# Mutating an antibody Fv against a BRCT domain-containing protein

The surface of interest on this BRCT domain-containing protein from Ignavibacteria comprises two helical stretches and their neighboring loops. It is rich in lysine and glutamate, with a few aliphatic side chains among them.

Target sequence: MFSKIIKISLFLFFAASVTNFAQDKLGNDTVDNLVNKLKQKVLLNDTQVKEVTLILSKYSASEKDEVNNIEKKIKKLLDARQKIKFEIIKKDWLKEVIESLE

Starting Fv: VH: QVQLVQSGAEVKKPGSSVKVSCKASGGNYYDIAVSWVRQAPGQGLEWMGGIIPVLDIPNYAQKFQGRVTITADESTSTAYMELSSLRSEDTAVYYCARRLRLRGRREYTDIWGQGTMVTVSS VL: DIQMTQSPSTLSASVGDRVTITCRASQSISNKLAWYQQKPGKAPKLLIYKASNLQSGVPSRFSGSGSGTEFTLTISSLQPDDFATYYCQQDSLSLSTFGGGTKVEIK

Structure prediction before any mutation:
């Protein structure tokens, strides 16, 4: 940060704080990364991407069964070919979900 | 609060197996992960492997792959580590370490058992 | 294969000294680094998780920093209770590795 930035800090602080919260929100950026990885591995369409994003955005690590619920909800969205791909990669992907959303 | 109690010390002959238990009691929690870590006399900490109980996914350090089996019994809140084909180099204190989440909370805590001395000698 | 290189292996210090211990990962581990304290005959005690977060109940003289491959544990003013062995750990659910340890001894 250059010293001139300090003089306009109230205005830029408000704008930077909003930008920082949007960029630094752990949940949102983490969810997008996880969804993009799943999209690439099982070939999600745009509707499925939106629905998986919603599922992960509501995920709370506070309940024991939430991971099993995520798996079940995702499987409901998938066609037969996508389910086969998901079964191959799901252990690694769900492990990353647990690590990332904690 | 939550307490971890491991099974007692064991003396084993080379070529045999040992199974160490780790029971959690107290509190309203669930395991995120259970790890097994050993420490030979005068040596550092060595991660052996762990399990993610909700997914039933064990992971093992390459050094122990094929000799170690890690399981968890949710009904008794007990995790197990079995090490086979024991050698004198396996003489160590074996720790369980559990990452626990209190029910309804996002925060977690790491809790360690007291350790189990396993001596492998002729 | 992630290797955790911890230095120094032994450190002599006096009460009141600032102590710095470093840990280097063979590849990036992001912020997935923990620091433990161990005293003889006892299980390790978690001090720092996710590189810089102080565990509840740990004195504020302990701090952690770093990300990627290089990490530091700092004790700002060493107390008598702090003479112990310290370990870094790559803290991942799929793979974990401890550093070799740093014994902090009285000078």
């Amino acid at each position: 940060m250059f010293s001139k930035i300090i003089k306009i800090s109230l205005f830029l602080f408000f704008a930077a704080s909003v930008t920082n919260f949007a960029q630094d929100k752990l949940g949102n950026d983490t969810v997008d990364n996880l969804v993009n990885k799943l999209k690439q591995k099982v070939l999600l369409n745009d509707t499925q991407v939106k629905e998986v994003t919603l599922i992960l955005s509501k995920y709370s690590a506070s309940e024991k069964d939430e991971v099993n619920n995520i798996e079940k909800k995702i499987k409901k969205l998938l066609d037969a070919r996508q389910k086969i791909k998901f079964e191959i990669i799901k252990k690694d992907w769900l492990k990353e979900v647990i690590e990332s959303l904690e | 609060q939550v307490q971890l109690v491991q099974s007692g010390a064991e003396v084993k002959k080379p070529g045999s197996s040992v199974k160490v238990s780790c029971k959690a009691s107290g509190g309203n929690y669930y395991d995120i992960a259970v790890s097994w870590v050993r420490q030979a006399p005068g040596q550092g900490l060595e991660w052996m492997g762990g399990i993610i109980p909700v997914l039933d996914i064990p992971n093992y350090a390459q050094k122990f792959q094929g000799r170690v089996t890690i399981t968890a019994d949710e009904s008794t809140s007990t995790a197990y580590m079995e090490l086979s084909s024991l050698r004198s180099e396996d003489t160590a204190v074996y720790y369980c370490a559990r990452r626990l989440r209190l029910r309804g909370r996002r925060e977690y805590t790491d809790i360690w058992g007291q350790g189990t001395m396993v001596t492998v000698s002729s | 294969d992630i290797q955790m290189t911890q230095s120094p292996s032994t450190l002599s210090a006096s009460v009141g000294d600032r102590v710095t211990i470093t840990c280097r990962a063979s590849q990036s581990i992001s912020n997935k680094l923990a620091w433990y304290q161990q005293k003889p005959g006892k299980a390790p005690k978690l001090l720092i998780y996710k590189a810089s977060n102080l565990q509840s109940g740990v004195p504020s003289r302990f701090s952690g920093s770093g990300s990627g491959t290089e990490f530091t544990l700092t004790i700002s003013s060493l107390q008598p209770d702090d003479f112990a062995t310290y370990y870094c750990q790559q803290d991942s659910l799929s793979l974990s590795t401890f550093g070799g340890g740093t014994k902090v001894e009285i000078k």

All structures here are computer predictions, and all outcomes come from evaluating their interfaces, not from experiment. Binder residues are labeled VH or VL, and unlabeled residues belong to the target. Numbering runs sequentially along each chain. Each trial is compared with its parent, the best design so far.

## Trial 1: VH Arg106Gln

This mutation removes a positive charge from CDR-H3. The starting Fv cannot be placed reliably on the target, so the arginine's contacts are unknown. Predicted binding is reduced. The variant's placement is also uncertain, leaving no structural explanation.

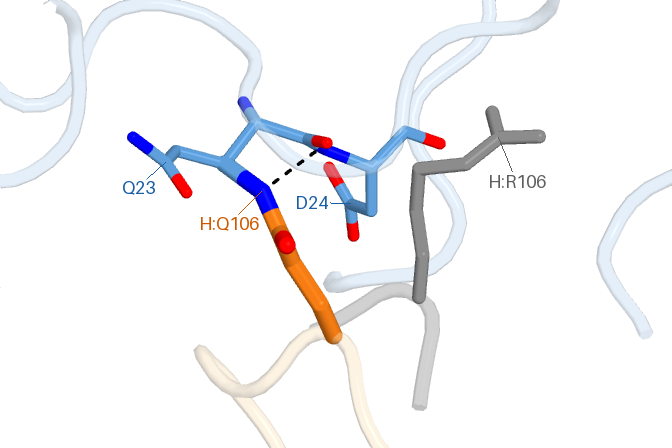
VH Arg106Gln, with the old side chain in gray, the new in orange, and target residues Gln23 and Asp24 in blue. In every panel, a dashed line is a polar contact in that particular model; the discussion ignores those that don't recur across predictions.

## Trial 2: VH Tyr30Arg and VH Arg106Pro

CDR-H1 trades an aromatic ring for a cation, while CDR-H3 receives a backbone-restricting proline. Neither old residue has known partners. The variant is predicted to bind worse, with no dependable pose to show why.

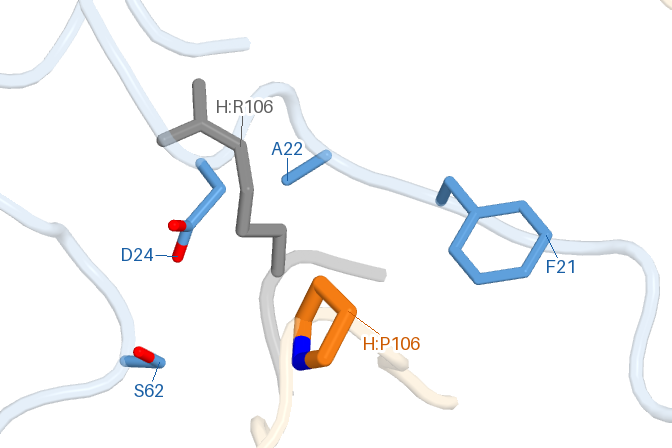
VH Arg106Pro, with Phe21, Ala22, Asp24 and Ser62.

## Trial 3: VH Tyr30Pro and VL Lys32Leu

Proline replaces the same tyrosine, and a CDR-L1 lysine of unknown role becomes hydrophobic. The pair is computed to be unfavorable. The complex remains too ill-defined to interpret.

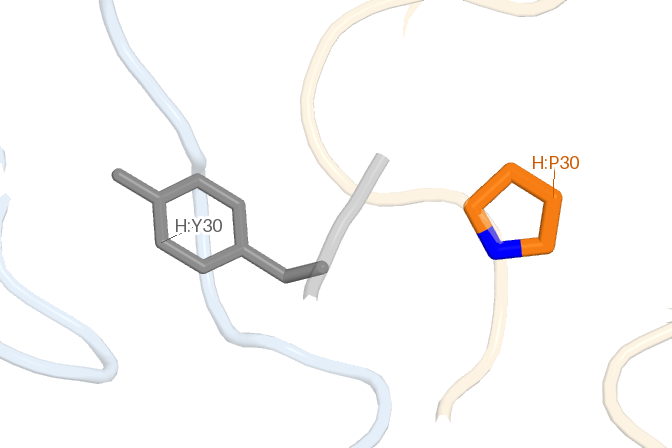
VH Tyr30Pro, with no target residue near enough to draw.

## Trial 4: VL Ser94Asp

A CDR-L3 serine with no assignable contacts becomes acidic. Predicted binding is improved, and this variant becomes the parent.

A credible pose emerges, in which VL Asp94 lies against Lys95 and forms a salt bridge with it. Pairing with this helical lysine probably helps fix the Fv's orientation.

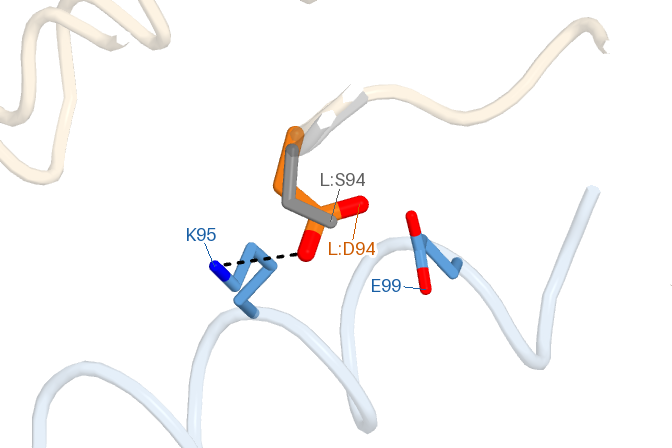
VL Ser94Asp, with Lys95 and Glu99.

## Trial 5: VH Leu102Arg and VL Ser92Asp

VH Leu102 in CDR-H3 only grazes Ser62, while VL Ser92 in CDR-L3 hydrogen-bonds to Glu99. The double mutant is predicted to bind better, and both mutations are carried forward.

VH Arg102 finds no stable partner. VL Asp92 makes a salt bridge and a backbone hydrogen bond with Lys95, although it sits near the like-charged Glu99. Elsewhere, VH Arg103 pairs with Glu63 and VH Val54 meets Val67, while VL Tyr49 leaves Asn20. The new charge pairs may outweigh the repulsion, but neither mutation can be credited alone.

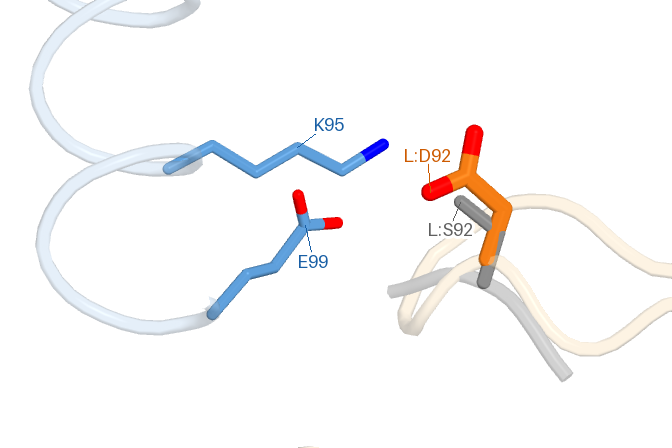
VL Ser92Asp, with Lys95 and Glu99.

## Trial 6: VH Leu55Ser

Serine replaces a CDR-H2 leucine that rests against Leu94, Lys95 and Ile98. Predicted binding is greatly reduced, and the pose becomes uncertain. A small hydroxyl side chain probably cannot cover this largely nonpolar helix face.

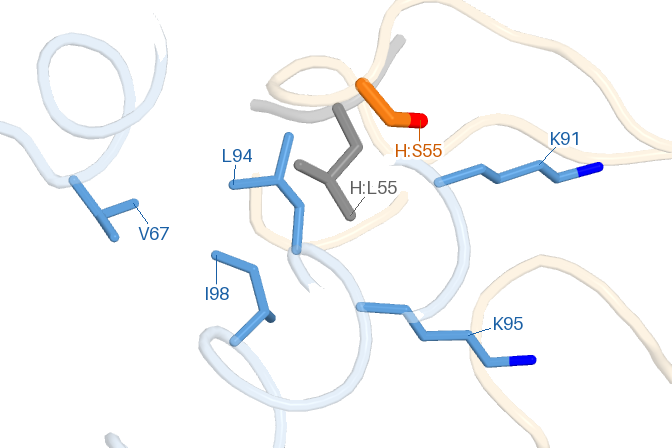
VH Leu55Ser, with Val67, Lys91, Leu94, Lys95 and Ile98.

## Trial 7: VH Arg99Leu and VL Leu93Lys

VH Arg99 in CDR-H3 forms a salt bridge with Glu102, and VL Leu93 in CDR-L3 lies across Lys95 and Glu99. Changing both is computed to be highly unfavorable. No reliable pose survives. Losing a charge pair and bringing a cation toward Lys95 could each contribute.

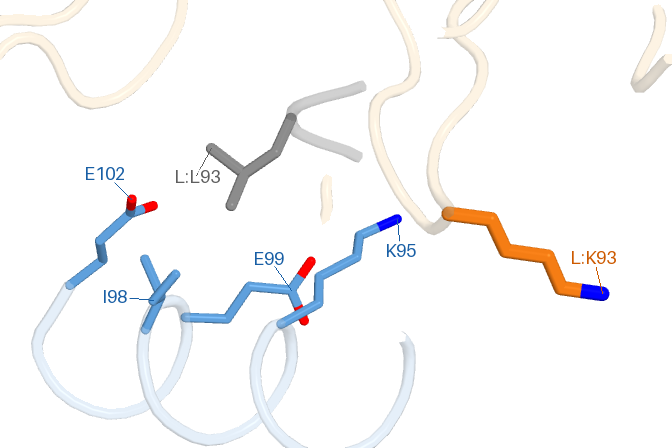
VL Leu93Lys, with Lys95, Ile98, Glu99 and Glu102.

## Trial 8: VH Tyr30Trp and VH Arg103Ile

VH Tyr30 hydrogen-bonds to the Ala61 backbone and leans on Glu63 and Lys64. VH Arg103 in CDR-H3 pairs with Glu63. The variant is predicted to bind far worse and cannot be placed with confidence. Tryptophan is bulkier and lacks the hydroxyl, while isoleucine offers Glu63 nothing polar, so either may disturb this loop contact.

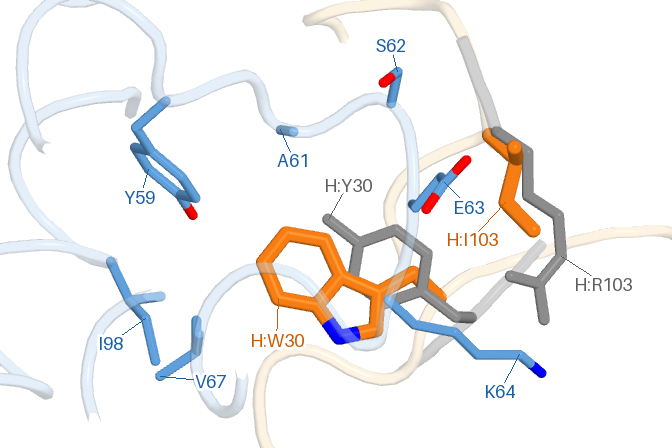
VH Tyr30Trp and VH Arg103Ile, with target residues including Ala61, Glu63 and Lys64.

## Trial 9: VH Glu107Arg and VL Asp94Ser

A CDR-H3 glutamate with no steady partner reverses charge, and the VL aspartate paired with Lys95 reverts to serine. Predicted binding is reduced.

In a shifted pose, VH Arg107 only brushes Glu102, and VL Ser94 touches Lys95 without a salt bridge. VH Arg99 also loses its bridge to Glu102. The two missing charge pairs are a plausible cause.

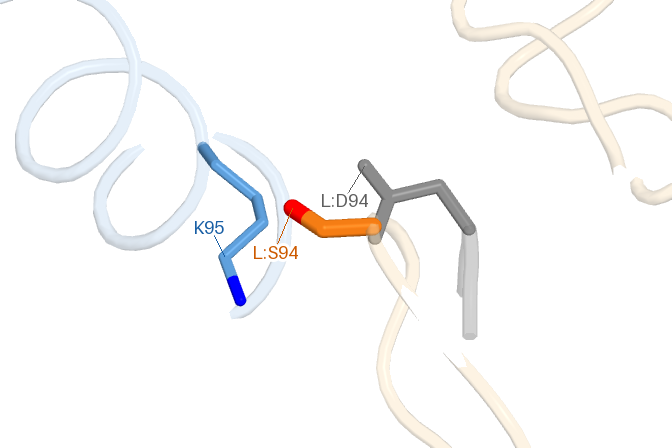
VL Asp94Ser, with Lys95.

## Trial 10: VH Ile32Asp

This CDR-H1 isoleucine makes only glancing contact with Ile98 and Glu102. Aspartate here is computed to be strongly unfavorable, and the pose is no longer defined. Such light contacts hardly explain the effect. The carboxylate may repel Glu102 or disrupt the antibody's own packing.

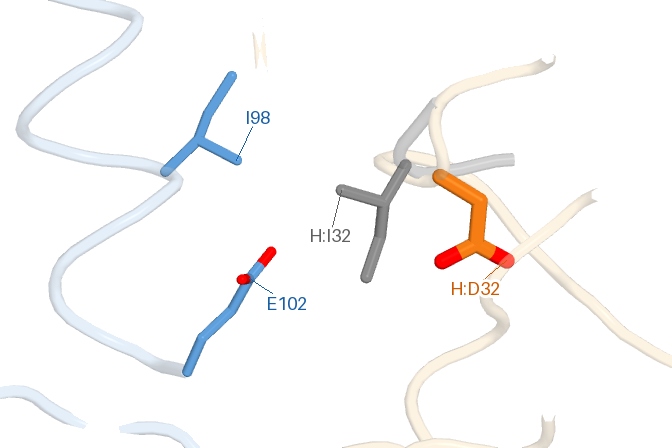
VH Ile32Asp, with Ile98 and Glu102.

## Trial 11: VH Glu107Gly and VH Asp110Thr

Two CDR-H3 acids are replaced, neither in consistent contact with the target. Predicted binding is greatly improved, making this the new parent.

The pose shifts, and VH Gly107 forms a backbone-to-backbone hydrogen bond with Leu101, while VH Thr110 has no lasting contact. VH Arg101 gains a hydrogen bond to the Ile98 backbone, and the VH Val54 backbone gains one to Asn68, although some earlier contacts disappear. Glycine may allow a closer approach, and shedding negative charge may suit the region around Glu102. The two contributions are not separated.

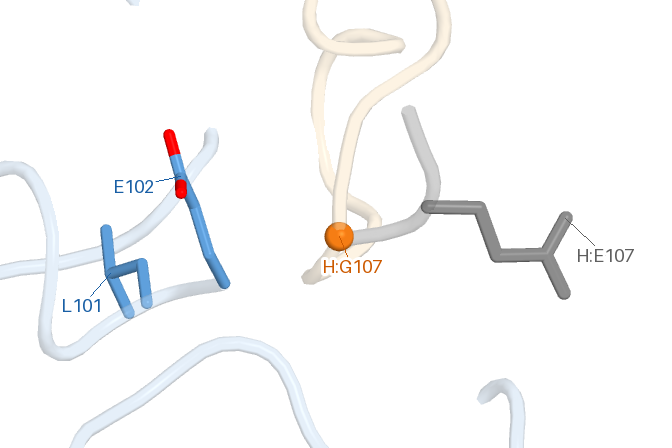
VH Glu107Gly, with Leu101 and Glu102.

## Trial 12: VH Asp31Thr

Threonine replaces a CDR-H1 aspartate that has no regular target partner. Predicted binding is essentially unchanged, and the parent is retained. Threonine finds no partner either, which may explain the tolerance, even though contacts with Asn68 and Lys64 are lost elsewhere.

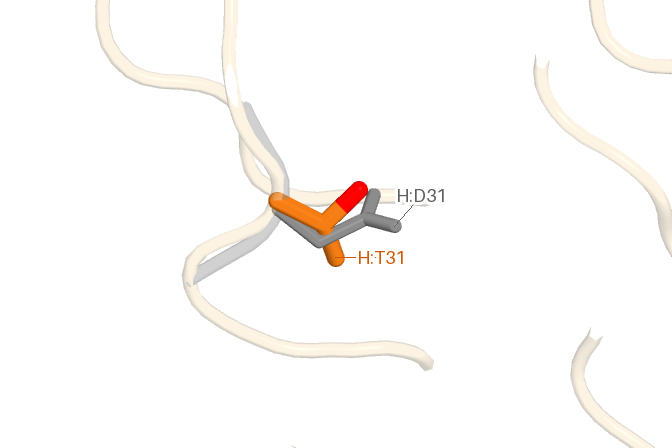
VH Asp31Thr, with no target residue near enough to draw.

## Trial 13: VH Arg103His and VL Ser96Gly

VH Arg103 forms a salt bridge with Glu63, whereas VL Ser96 in CDR-L3 has no persistent target contact. This variant is predicted to bind much worse.

VH His103 merely skims Ala61, Ser62 and Glu63, and VL Gly96 remains unengaged. VH Arg99 and VH Arg101 both lose their bridges to Glu102. Glycine may loosen CDR-L3 and unsettle the adjacent CDR-H3.

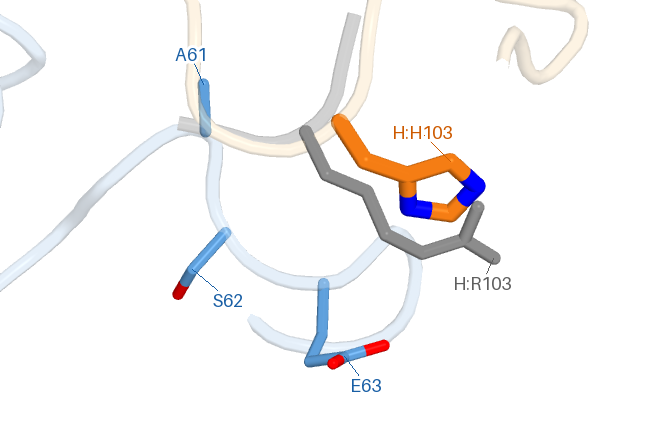
VH Arg103His, with Ala61, Ser62 and Glu63.

## Trial 14: VH Arg99Tyr

A neutral aromatic replaces one of the arginines paired with Glu102. The mutation is computed to be unfavorable.

VH Tyr99 makes no steady contact, and VH Arg101 also loses its bridge to Glu102. VL Lys50 gains one, but apparently cannot make up for the two arginines.

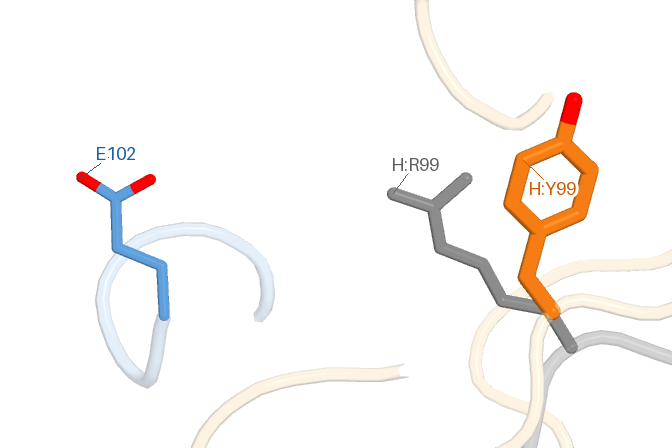
VH Arg99Tyr, with Glu102.

## Trial 15: VH Arg103His and VL Leu95Thr

Histidine again replaces the partner of Glu63, now alongside a mutation of a CDR-L3 leucine that does not engage the target. Predicted binding stays about the same, and neither mutation is kept.

VL Thr95 has no stable contact, but VH His103 hydrogen-bonds to Glu63 and the Ser62 backbone, plausibly compensating for the lost salt bridge.

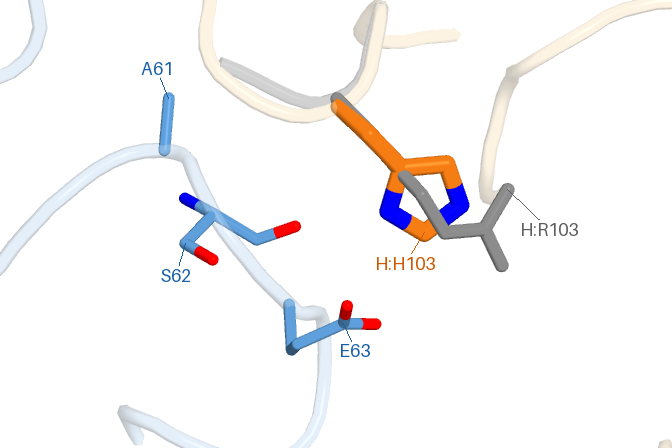
VH Arg103His, with Ala61, Ser62 and Glu63.

## Trial 16: VH Arg103His

Here the arginine paired with Glu63 is mutated alone. The variant is predicted to bind about as well as the parent, which stays in place.

Histidine makes the same two hydrogen bonds, suggesting that a polar partner suffices here. The large loss in trial 13 therefore points to VL Ser96Gly, alone or in combination with the histidine.

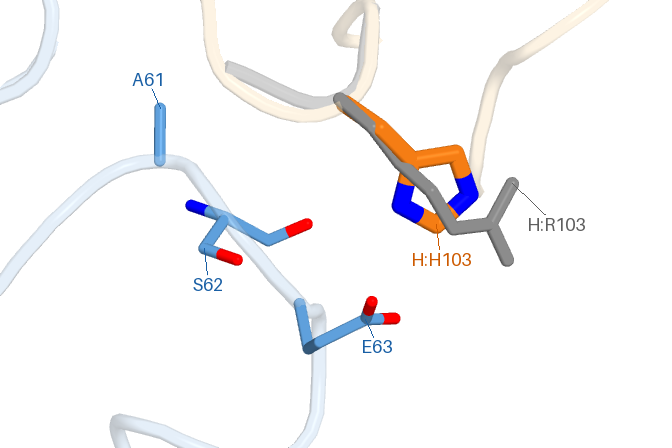
VH Arg103His, with Ala61, Ser62 and Glu63.

## Trial 17: VH Leu55Lys and VH Arg103Thr

In the parent, VH Leu55 covers Leu94 and Ile98, and VH Arg103 pairs with Glu63. Replacing both sharply reduces predicted binding.

VH Lys55 instead forms a hydrogen bond with Asn68 and a salt bridge with Glu71, while VH Thr103 scarcely reaches Ala61 and Ser62. VL Lys32 also comes close to the like-charged Lys95. The new polar contacts probably cannot repay the lost hydrophobic packing and Glu63 interaction.

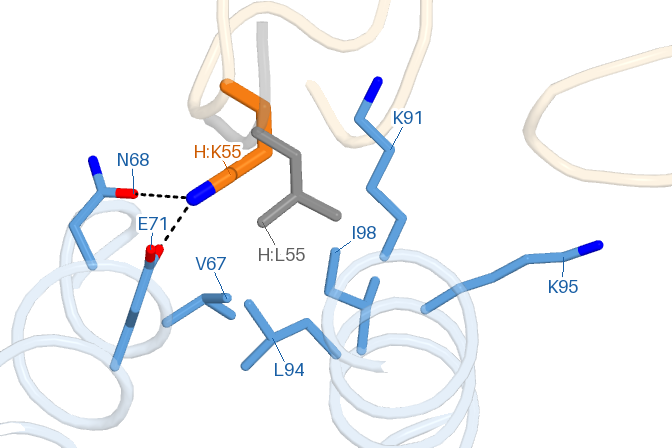
VH Leu55Lys, with target residues including Asn68, Glu71, Leu94 and Ile98.

## The resulting design

The best design comes from trial 11 and carries VH Leu102Arg, VH Glu107Gly, VH Asp110Thr, VL Ser92Asp and VL Ser94Asp. It is predicted to bind far better than the starting Fv, though confidence in its modelled interface is only moderate.

Final Fv: VH: QVQLVQSGAEVKKPGSSVKVSCKASGGNYYDIAVSWVRQAPGQGLEWMGGIIPVLDIPNYAQKFQGRVTITADESTSTAYMELSSLRSEDTAVYYCARRLRRRGRRGYTTIWGQGTMVTVSS VL: DIQMTQSPSTLSASVGDRVTITCRASQSISNKLAWYQQKPGKAPKLLIYKASNLQSGVPSRFSGSGSGTEFTLTISSLQPDDFATYYCQQDDLDLSTFGGGTKVEIK

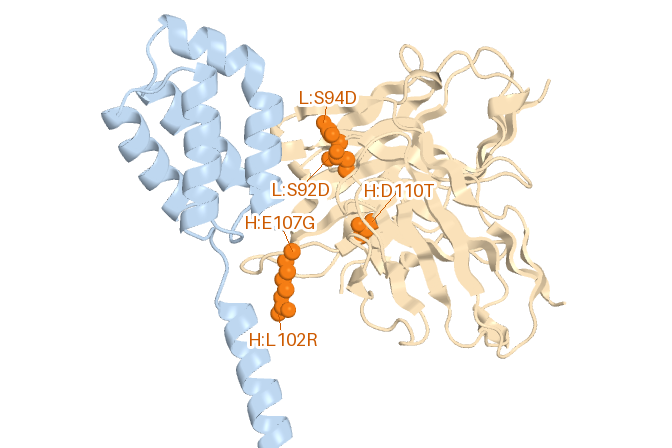
The final complex, with the target in pale blue, the binder in pale orange, and side chains that differ from the start as orange spheres.

## What this target wants from a binder

Along the target's last helix, the predictions favor hydrophobic packing flanked by charge pairs. VH Leu55 covers Leu94 and Ile98, and VL Leu93 lies over Lys95, Ile98 and Glu99. Beside them, VL Asp94 pairs with Lys95, and VL Lys32 with Glu99.

In CDR-H3 they favor positive charge and close backbone contact, with VH Arg99 and VH Arg101 meeting Glu102 and VH Gly107 bonding to Leu101. The loop around Ala61 and Glu63 is met by the ring and hydroxyl of VH Tyr30, and by a hydrogen-bond donor at VH position 103, either arginine or histidine.

The predictions disfavor polar side chains in place of VH Leu55, an acid in place of VH Ile32, and loss of VH Arg99 or VH Arg106. Glycine in place of VL Ser96 also looks risky, even though that position makes no steady contact with the target.